How does a small helical protein hold on to a surface where greasy side chains lie right beside charged ones? It has to cover the first kind without leaving the second stranded, away from water and without a partner. That is the problem at this site on the F420H(2)-dependent quinone reductase from Nocardia.

Here is the target: MAARLVSAYGVGMTDYDRALIERFRANGGRLDAALGGAPLLLLHHVGARTGISRITPLGYFPCPDGSFAIVAANGGSPRHPGWYHNLLAHPDTSVEVGTETVPVRAEDLTGAARESLWNTLVTLAPGLGAFARRSGRTIPLLVLHRLDQAD

And here is our starting minibinder, 70 residues long: MNEYLKEFLEVHKELTRRVISGDFTFEWSDERVEKLKELLEKIAETGTPEEHEDAFLALHVFRRMFMPQD

A model of the two together, with the target as the first chain:
């Protein structure tokens, strides 16, 4: 139902990404409470096949060690989002968080570490559990590690 | 703030809250979808271009957070 409304008005997804990115940057990485106020970052990623640079606004979870967790839930779709494949192909990239551009390396978390973080995230945002059940797949969980810079 | 935008954004905030908490019992009926379409039309008629864009950006934030990618 909600997907129908958004699809009907969401023609030109790239155009609205551009407007959202501009608003993000103008507001110091914060969105007005009227826009929901959820924590967003801007993911820079490179097309796995095309090599084209893209910027995608995503929700994220800050990790205690300063890294960022992003979840490839794709709204409960049975398919992974395109940015997941792009990050696997090109894991060294950057994110914009607040007013900073942070160089990162993406890790596709597996095993016990993945399960531990997943359980923490589902506690914080129970809707992730519903998306996982709906998707019929293991939802990838990526950690974006800040790169240690010799600056 | 335009009154129709205010009502639109309150519905948007409640939907966001429910999805985050895992409460999908909030039904998206055809009636609710039509109400949101009506509010968007009224914002287009009575609001500024910026107020109209704010409504579309709110939907887009929801889309980017909770809906399948193209």
């Amino acid at each position: 139902m909600a997907a129908r409304l958004v699809s009907a008005y969401g023609v030109g997804m790239t155009d609205y990404d551009r407007a959202l990115i501009e608003r993000f940057r103008a507001n110091g990485g914060r969105l007005d409470a009227a826009l929901g106020g959820a924590p967003l970052l801007l993911l820079h990623h490179v097309g796995a096949r095309t090599g084209i640079s893209r910027i995608t606004p995503l929700g994220y979870f800050p990790c205690p060690d300063g890294s960022f967790a992003i979840v490839a839930a794709n709204g409960g779709s049975p398919r992974h989002p395109g940015w997941y494949h792009n990050l696997l192909a090109h894991p060294d990239t950057s994110v914009e968080v607040g007013t900073e551009t942070v160089p990162v390396r993406a890790e596709d978390l597996t095993g016990a570490a993945r399960e531990s973080l997943w359980n923490t995230l589902v506690t914080l945002a129970p809707g992730l559990g519903a998306f996982a059940r709906r998707s019929g797949r293991t939802i990838p969980l990526l950690v974006l590690h800040r790169l240690d810079q010799a600056d | 703030m335009n009154e129709y935008l205010k009502e639109f954004l309150e519905v948007h905030k409640e939907l966001t809250r429910r999805v985050i908490s895992g409460d999908f019992t909030f039904e998206w009926s055809d009636e609710r979808v039509e109400k949101l379409k009506e509010l968007l039309e009224k914002i287009a008629e009575t609001g500024t271009p910026e107020e109209h864009e704010d409504a579309f950006l709110a939907l887009h934030v929801f889309r980017r957070m909770f809906m399948p990618q193209d």

Every structure and every effect on binding is a prediction model's educated guess, not a measurement. Each mutant is compared with its parent, the best design so far, and substitutions are always in the binder.

## Mutant 1: F24S and L59V

With F24S and L59V, predicted binding stays put. Binder residue 24, in a loop, lets go of the target's G127, A130 and F131, while residue 59 leaves the target's L5. Those contacts seem dispensable here, but we keep the parent.

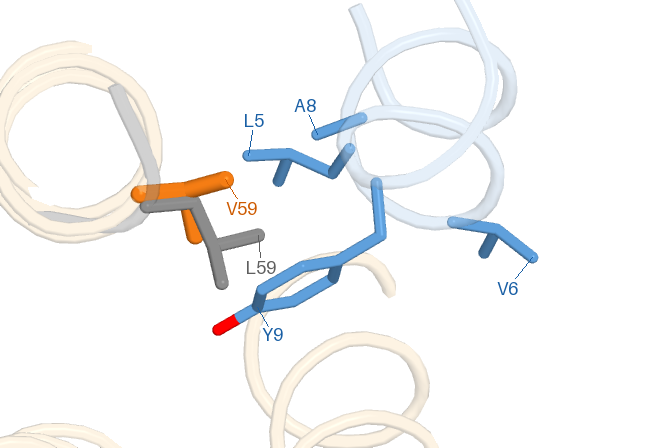
L59V near target L5, V6 and Y9, with the old side chain gray, the new one orange and target residues blue. Each close-up shows one of several predicted models, with close polar atoms joined by dashes; only those that persist from model to model count as bonds in the text.

## Mutant 2: L36V and R64H

Upon L36V and R64H, the complex is expected to form less readily. In the parent, L36 touches target L5, and R64 forms a salt bridge with target D17. The mutant cannot be placed reliably; perhaps histidine, shorter and mostly neutral, fails to replace that bridge.

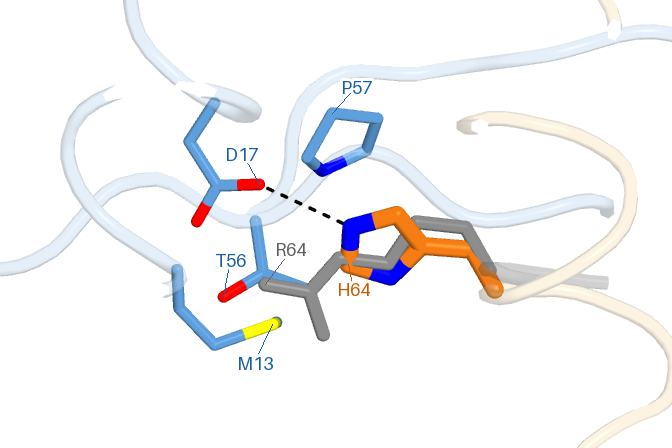
R64H beside target M13 and D17.

## Mutant 3: G22W and V61Y

Following G22W and V61Y, the target is predicted to be bound worse than by the parent. G22 only grazes target P126 and G127, and V61 rests on target L20. Both substitutions add bulk, but without a trustworthy pose we cannot tell which hurts.

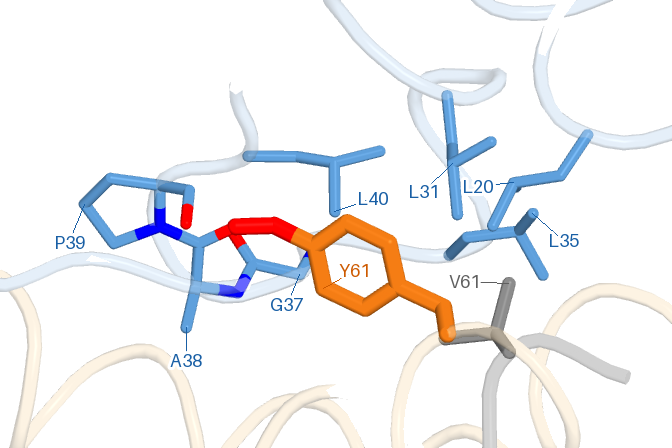
V61Y among target L20, L31, L35 and L40.

## Mutant 4: H60L and M67Q

From what the model says, H60L with M67Q likely diminishes binding. H60 nestles against target M13, Y16 and L20 and hydrogen-bonds to D17, while M67 touches target A2 and A3. The new pose is uncertain, but leucine's side chain cannot hydrogen-bond, which may explain the loss.

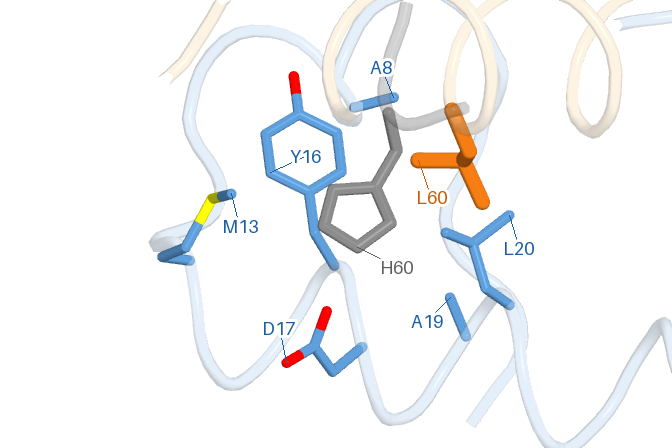
H60L facing target M13, Y16, D17 and L20.

## Mutant 5: L57M and V61M

Honestly, the L57M, V61M mutant looks like a step backward in the model. The parent's L57 lies against target A19, L20 and R23, with V61 sharing L20. No dependable arrangement emerges for the methionines, whose flexibility may be a cost.

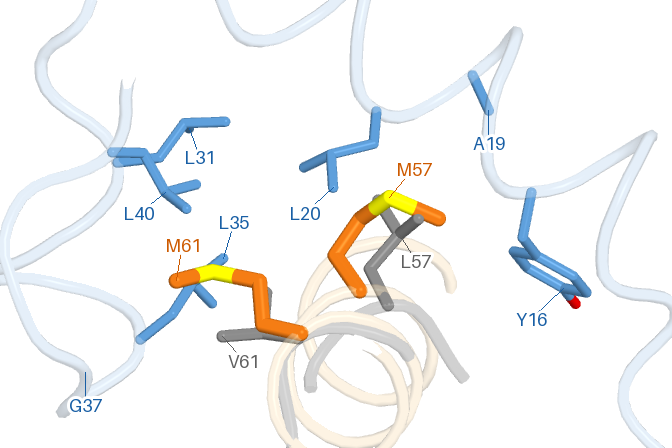
L57M and V61M around target A19, L20 and L35.

## Mutant 6: H12S and M65Y

What H12S and M65Y do to predicted binding is weaken it. H12 skims target A34 through G36, and M65 sits on target A38 and L40. A rigid tyrosine may fit poorly there, though the mutant's placement is too doubtful to say.

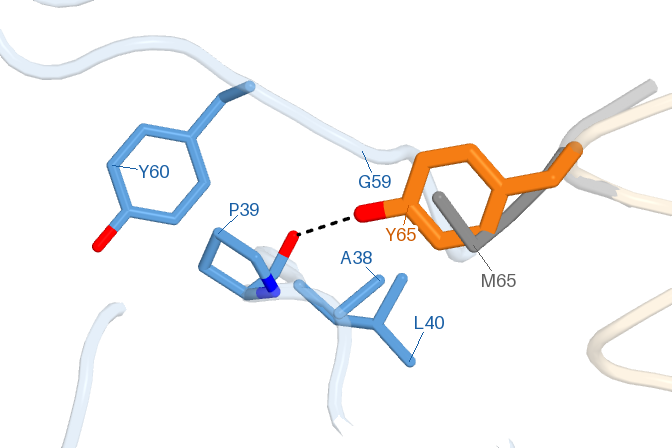
M65Y near target A38, L40 and G59.

## Mutant 7: A44K and F56V

What happens to computed binding with A44K and F56V is that it goes up sharply. Residue 44 has no lasting target contact before or after. Valine 56 keeps target Y16 and gives up Y9. Elsewhere, binder W28 leaves the target's N-terminus, and binder F26 settles onto target A130, F131 and R134. That rearrangement plausibly supplies the gain, though neither substitution can claim it alone. Both carry forward in the new parent.

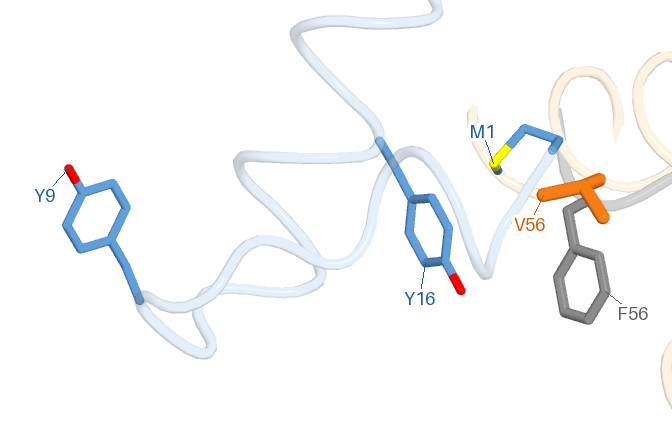
F56V with target M1, Y9 and Y16.

## Mutant 8: F24M and L57A

Upon F24M and L57A, the modelled complex forms far less readily. Residue 24 loses target A130, and alanine 57 keeps target R23 but no longer reaches A19 or L20. The binder shifts, and its F26 comes off target A130 and F131. Leucine's bulk may help seat the whole interface.

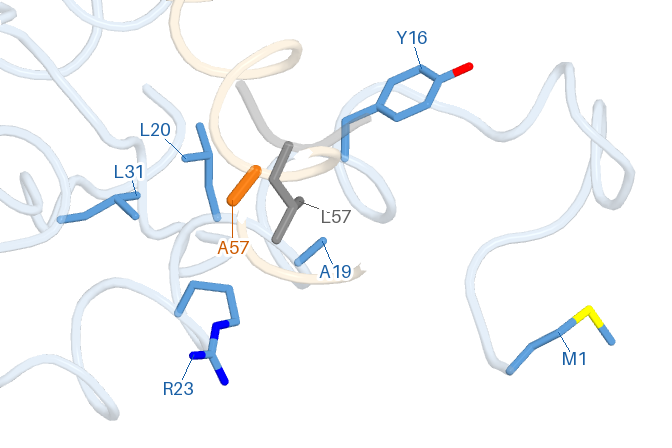
L57A opposite target A19, L20 and R23.

## Mutant 9: H12P and F26L

Following H12P and F26L, we expect a weaker hold on the target. The parent's H12 hydrogen-bonds to the backbone of target A34; proline loses that bond and may distort the first helix. As the binder moves, leucine 26 keeps none of phenylalanine's contacts. Either change could be responsible.

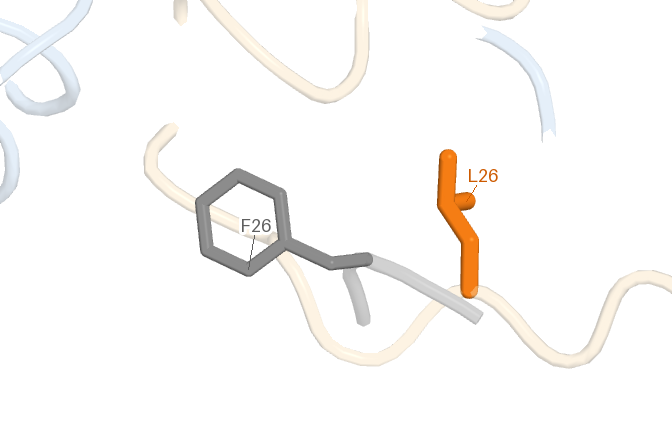
F26L, with the old binder laid onto the new pose and no target residue near enough to draw.

## Mutant 10: H12L and M67T

The model suggests that H12L with M67T greatly diminishes binding. Leucine 12 gives up the bond to target A34 and merely brushes L35. Residue 67 moves from the edge of target N74 and G75 onto A2. Binder F26 also loses its whole patch, so the damage may be partly indirect.

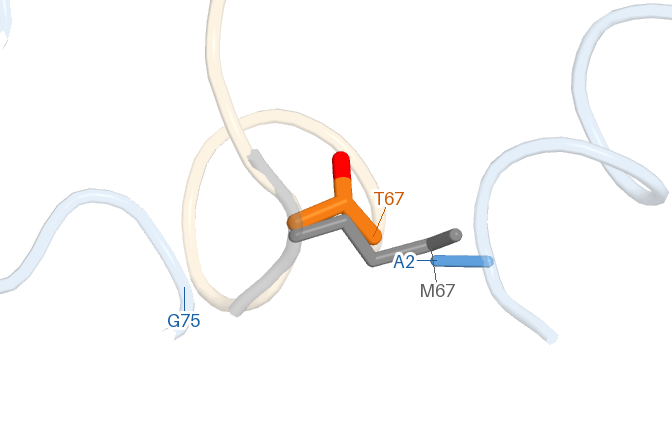
M67T with target A2 and G75.

## Mutant 11: V61A and Q69L

Frankly, the V61A, Q69L mutant looks like a wash in the prediction. Alanine 61 keeps target L20 while losing L35 and L40. Residue 69 still bonds to target N74, presumably because it uses its backbone. The parent stays.

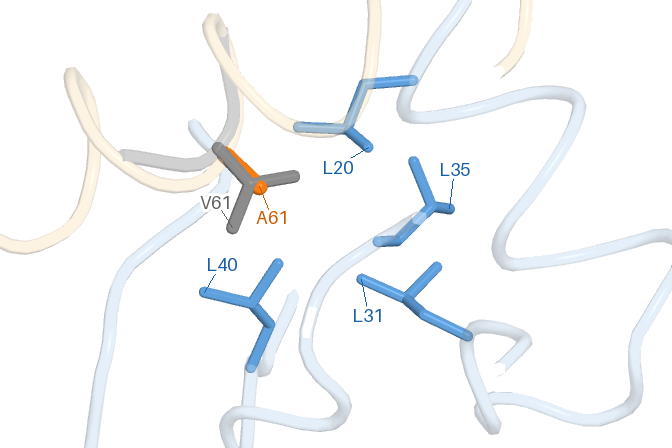
V61A beside target L20, L31, L35 and L40.

## Mutant 12: S21N and V61F

S21N and V61F leave modelled binding as it is. Residue 21 still just grazes target P126 and G127. Phenylalanine 61 adds target L31 to valine's contacts, but binder L57 loses target L20, perhaps an even trade. Neither substitution is kept.

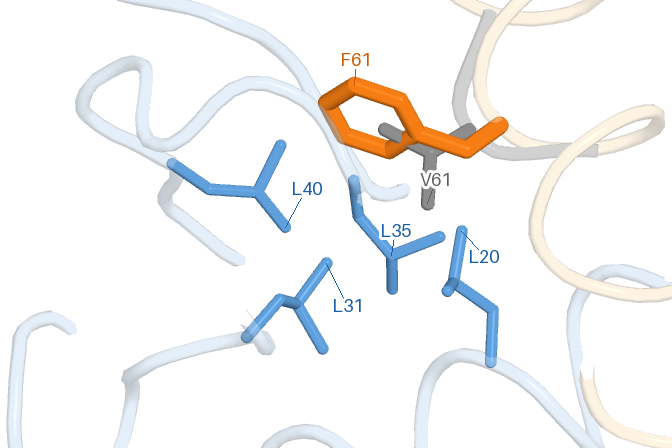
V61F among target L20, L31, L35 and L40.

## Mutant 13: L57K and P68L

With L57K and P68L, predicted binding drops steeply. Lysine 57 retains target A19, loses L20 and brings a positive charge close to R23, which likely repels it. Meanwhile, residue 68 keeps target G75 but loses S77.

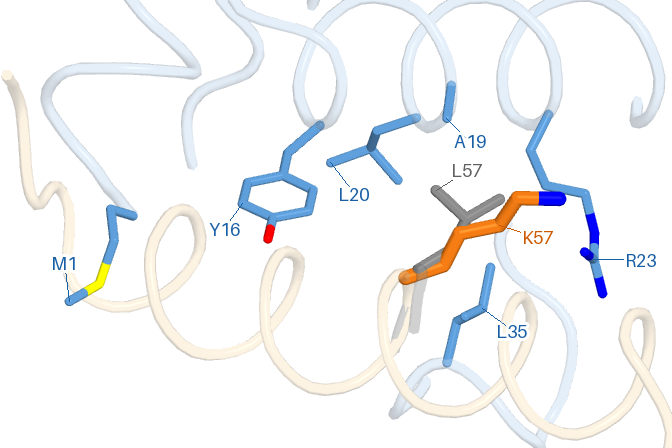
L57K near target A19, L20 and R23.

## Mutant 14: G22V and F26N

Upon G22V and F26N, the complex is computed to form much less readily. There is no convincing pose to inspect. Asparagine probably cannot replace the ring lying on target A130, F131 and R134, and valine may restrict a loop that needs glycine's freedom.

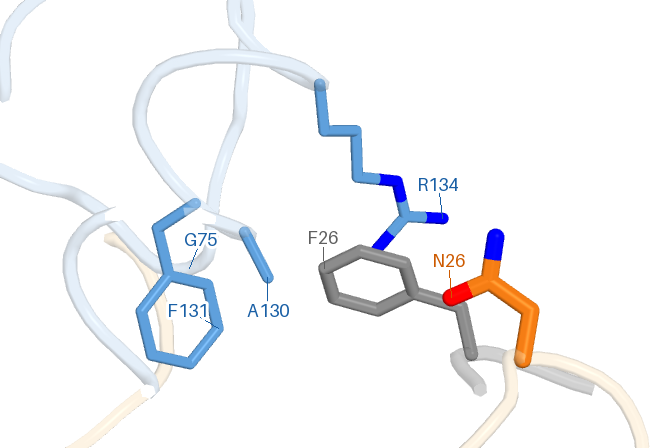
F26N laid onto the parent's pose, by target A130, F131 and R134.

## Mutant 15: K13R and F26H

Following K13R and F26H, the target is predicted to be bound about as well as by the parent, which we retain. Residue 13 makes no regular contact either way. Histidine 26 loses target A130 but stays against F131 and R134, hydrogen-bonding to the latter. A flat ring may be what counts.

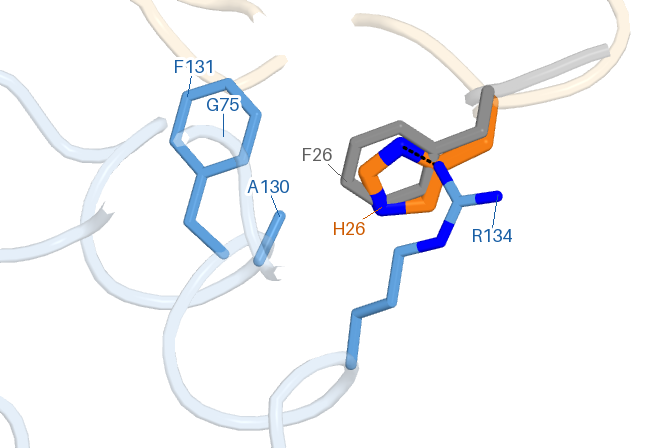
F26H with target A130, F131 and R134.

## Mutant 16: S21M and F66D

According to the model, S21M with F66D likely cuts binding severely. S21 is peripheral, whereas F66 leans on target F131. The mutant's position is unresolved, but setting a carboxylate against that aromatic surface would presumably be costly.

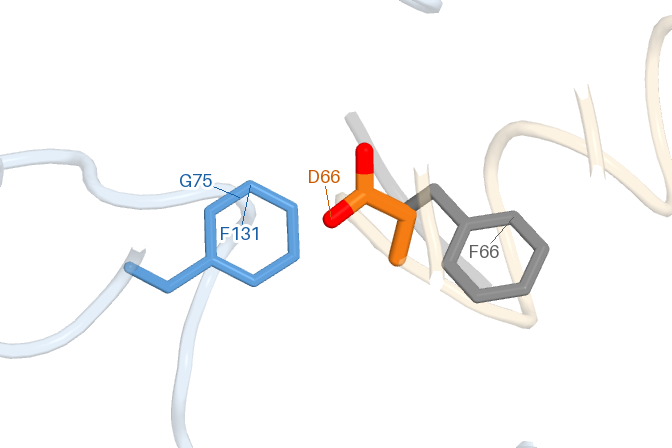
F66D near target G75 and F131.

## Mutant 17: F24P and L57F

The F24P, L57F mutant looks like a long step backward in predicted binding. Proline 24 loses target A130. Phenylalanine 57 trades target A19 for L31 and L35, the binder is displaced, and its F26 loses its patch. New local contacts apparently cannot repay that.

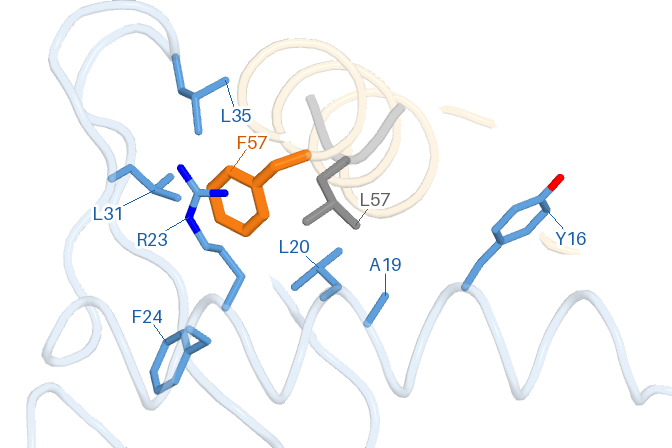
L57F among target L20, R23, L31 and L35.

## Mutant 18: S21A and E50Q

What S21A and E50Q do to predicted binding is strengthen it, and both are kept. Residue 21 still skims target P126 and G127, while residue 50, previously out of steady contact, just reaches target R23. These faint contacts do not explain the gain.

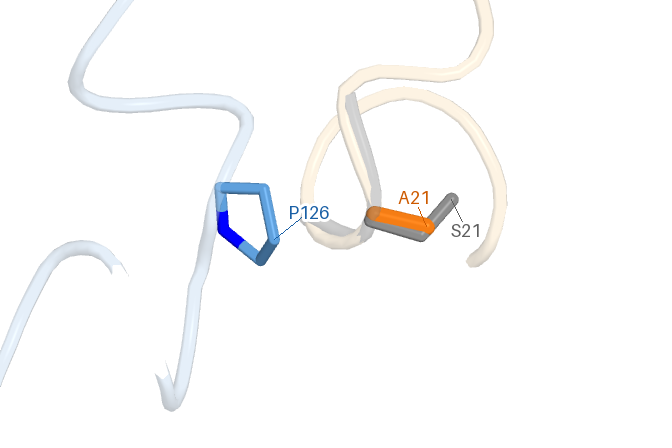
S21A beside target P126.

## What the target asks for

Our best design carries S21A, A44K, E50Q and F56V, and is predicted to bind far better than the start, with a confidently modelled interface.

Its sequence is: MNEYLKEFLEVHKELTRRVIAGDFTFEWSDERVEKLKELLEKIKETGTPQEHEDAVLALHVFRRMFMPQD

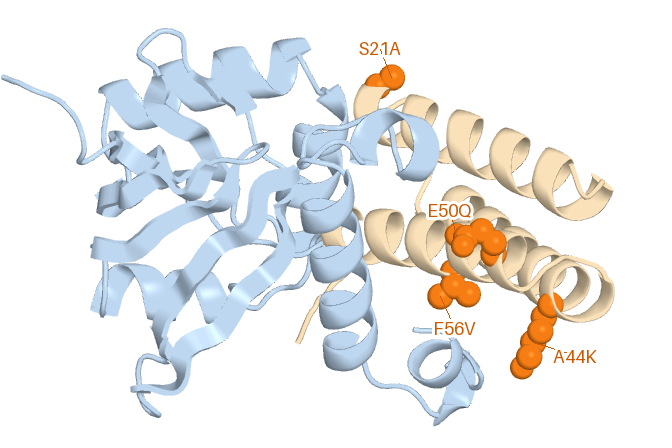
The final complex, with the target pale blue, the binder pale orange and side chains changed from the start as orange spheres.

Because substitutions come in pairs, lessons about single positions are inferences. The predictions favor an interface built on the binder's third helix: leucine at 57 against target A19 and R23, H60 and R64 engaging target D17, and E53 and D54 pairing with target R23. They favor nonpolar side chains at 65, on target A38 and L40, and at 66, on target F131. Valine suits position 56, at least alongside K44.

Beyond that helix, they favor a ring at 26, phenylalanine or histidine, against target F131 and R134, with backbone hydrogen bonds from binder I20 and Q69 to target G127 and N74. Position 61 accepts alanine or phenylalanine, although mutants carrying tyrosine or methionine there fare worse. The predictions discourage replacing the binder's H12 or G22, reshaping L57, removing the partners of target D17, and putting charge at 57 or 66.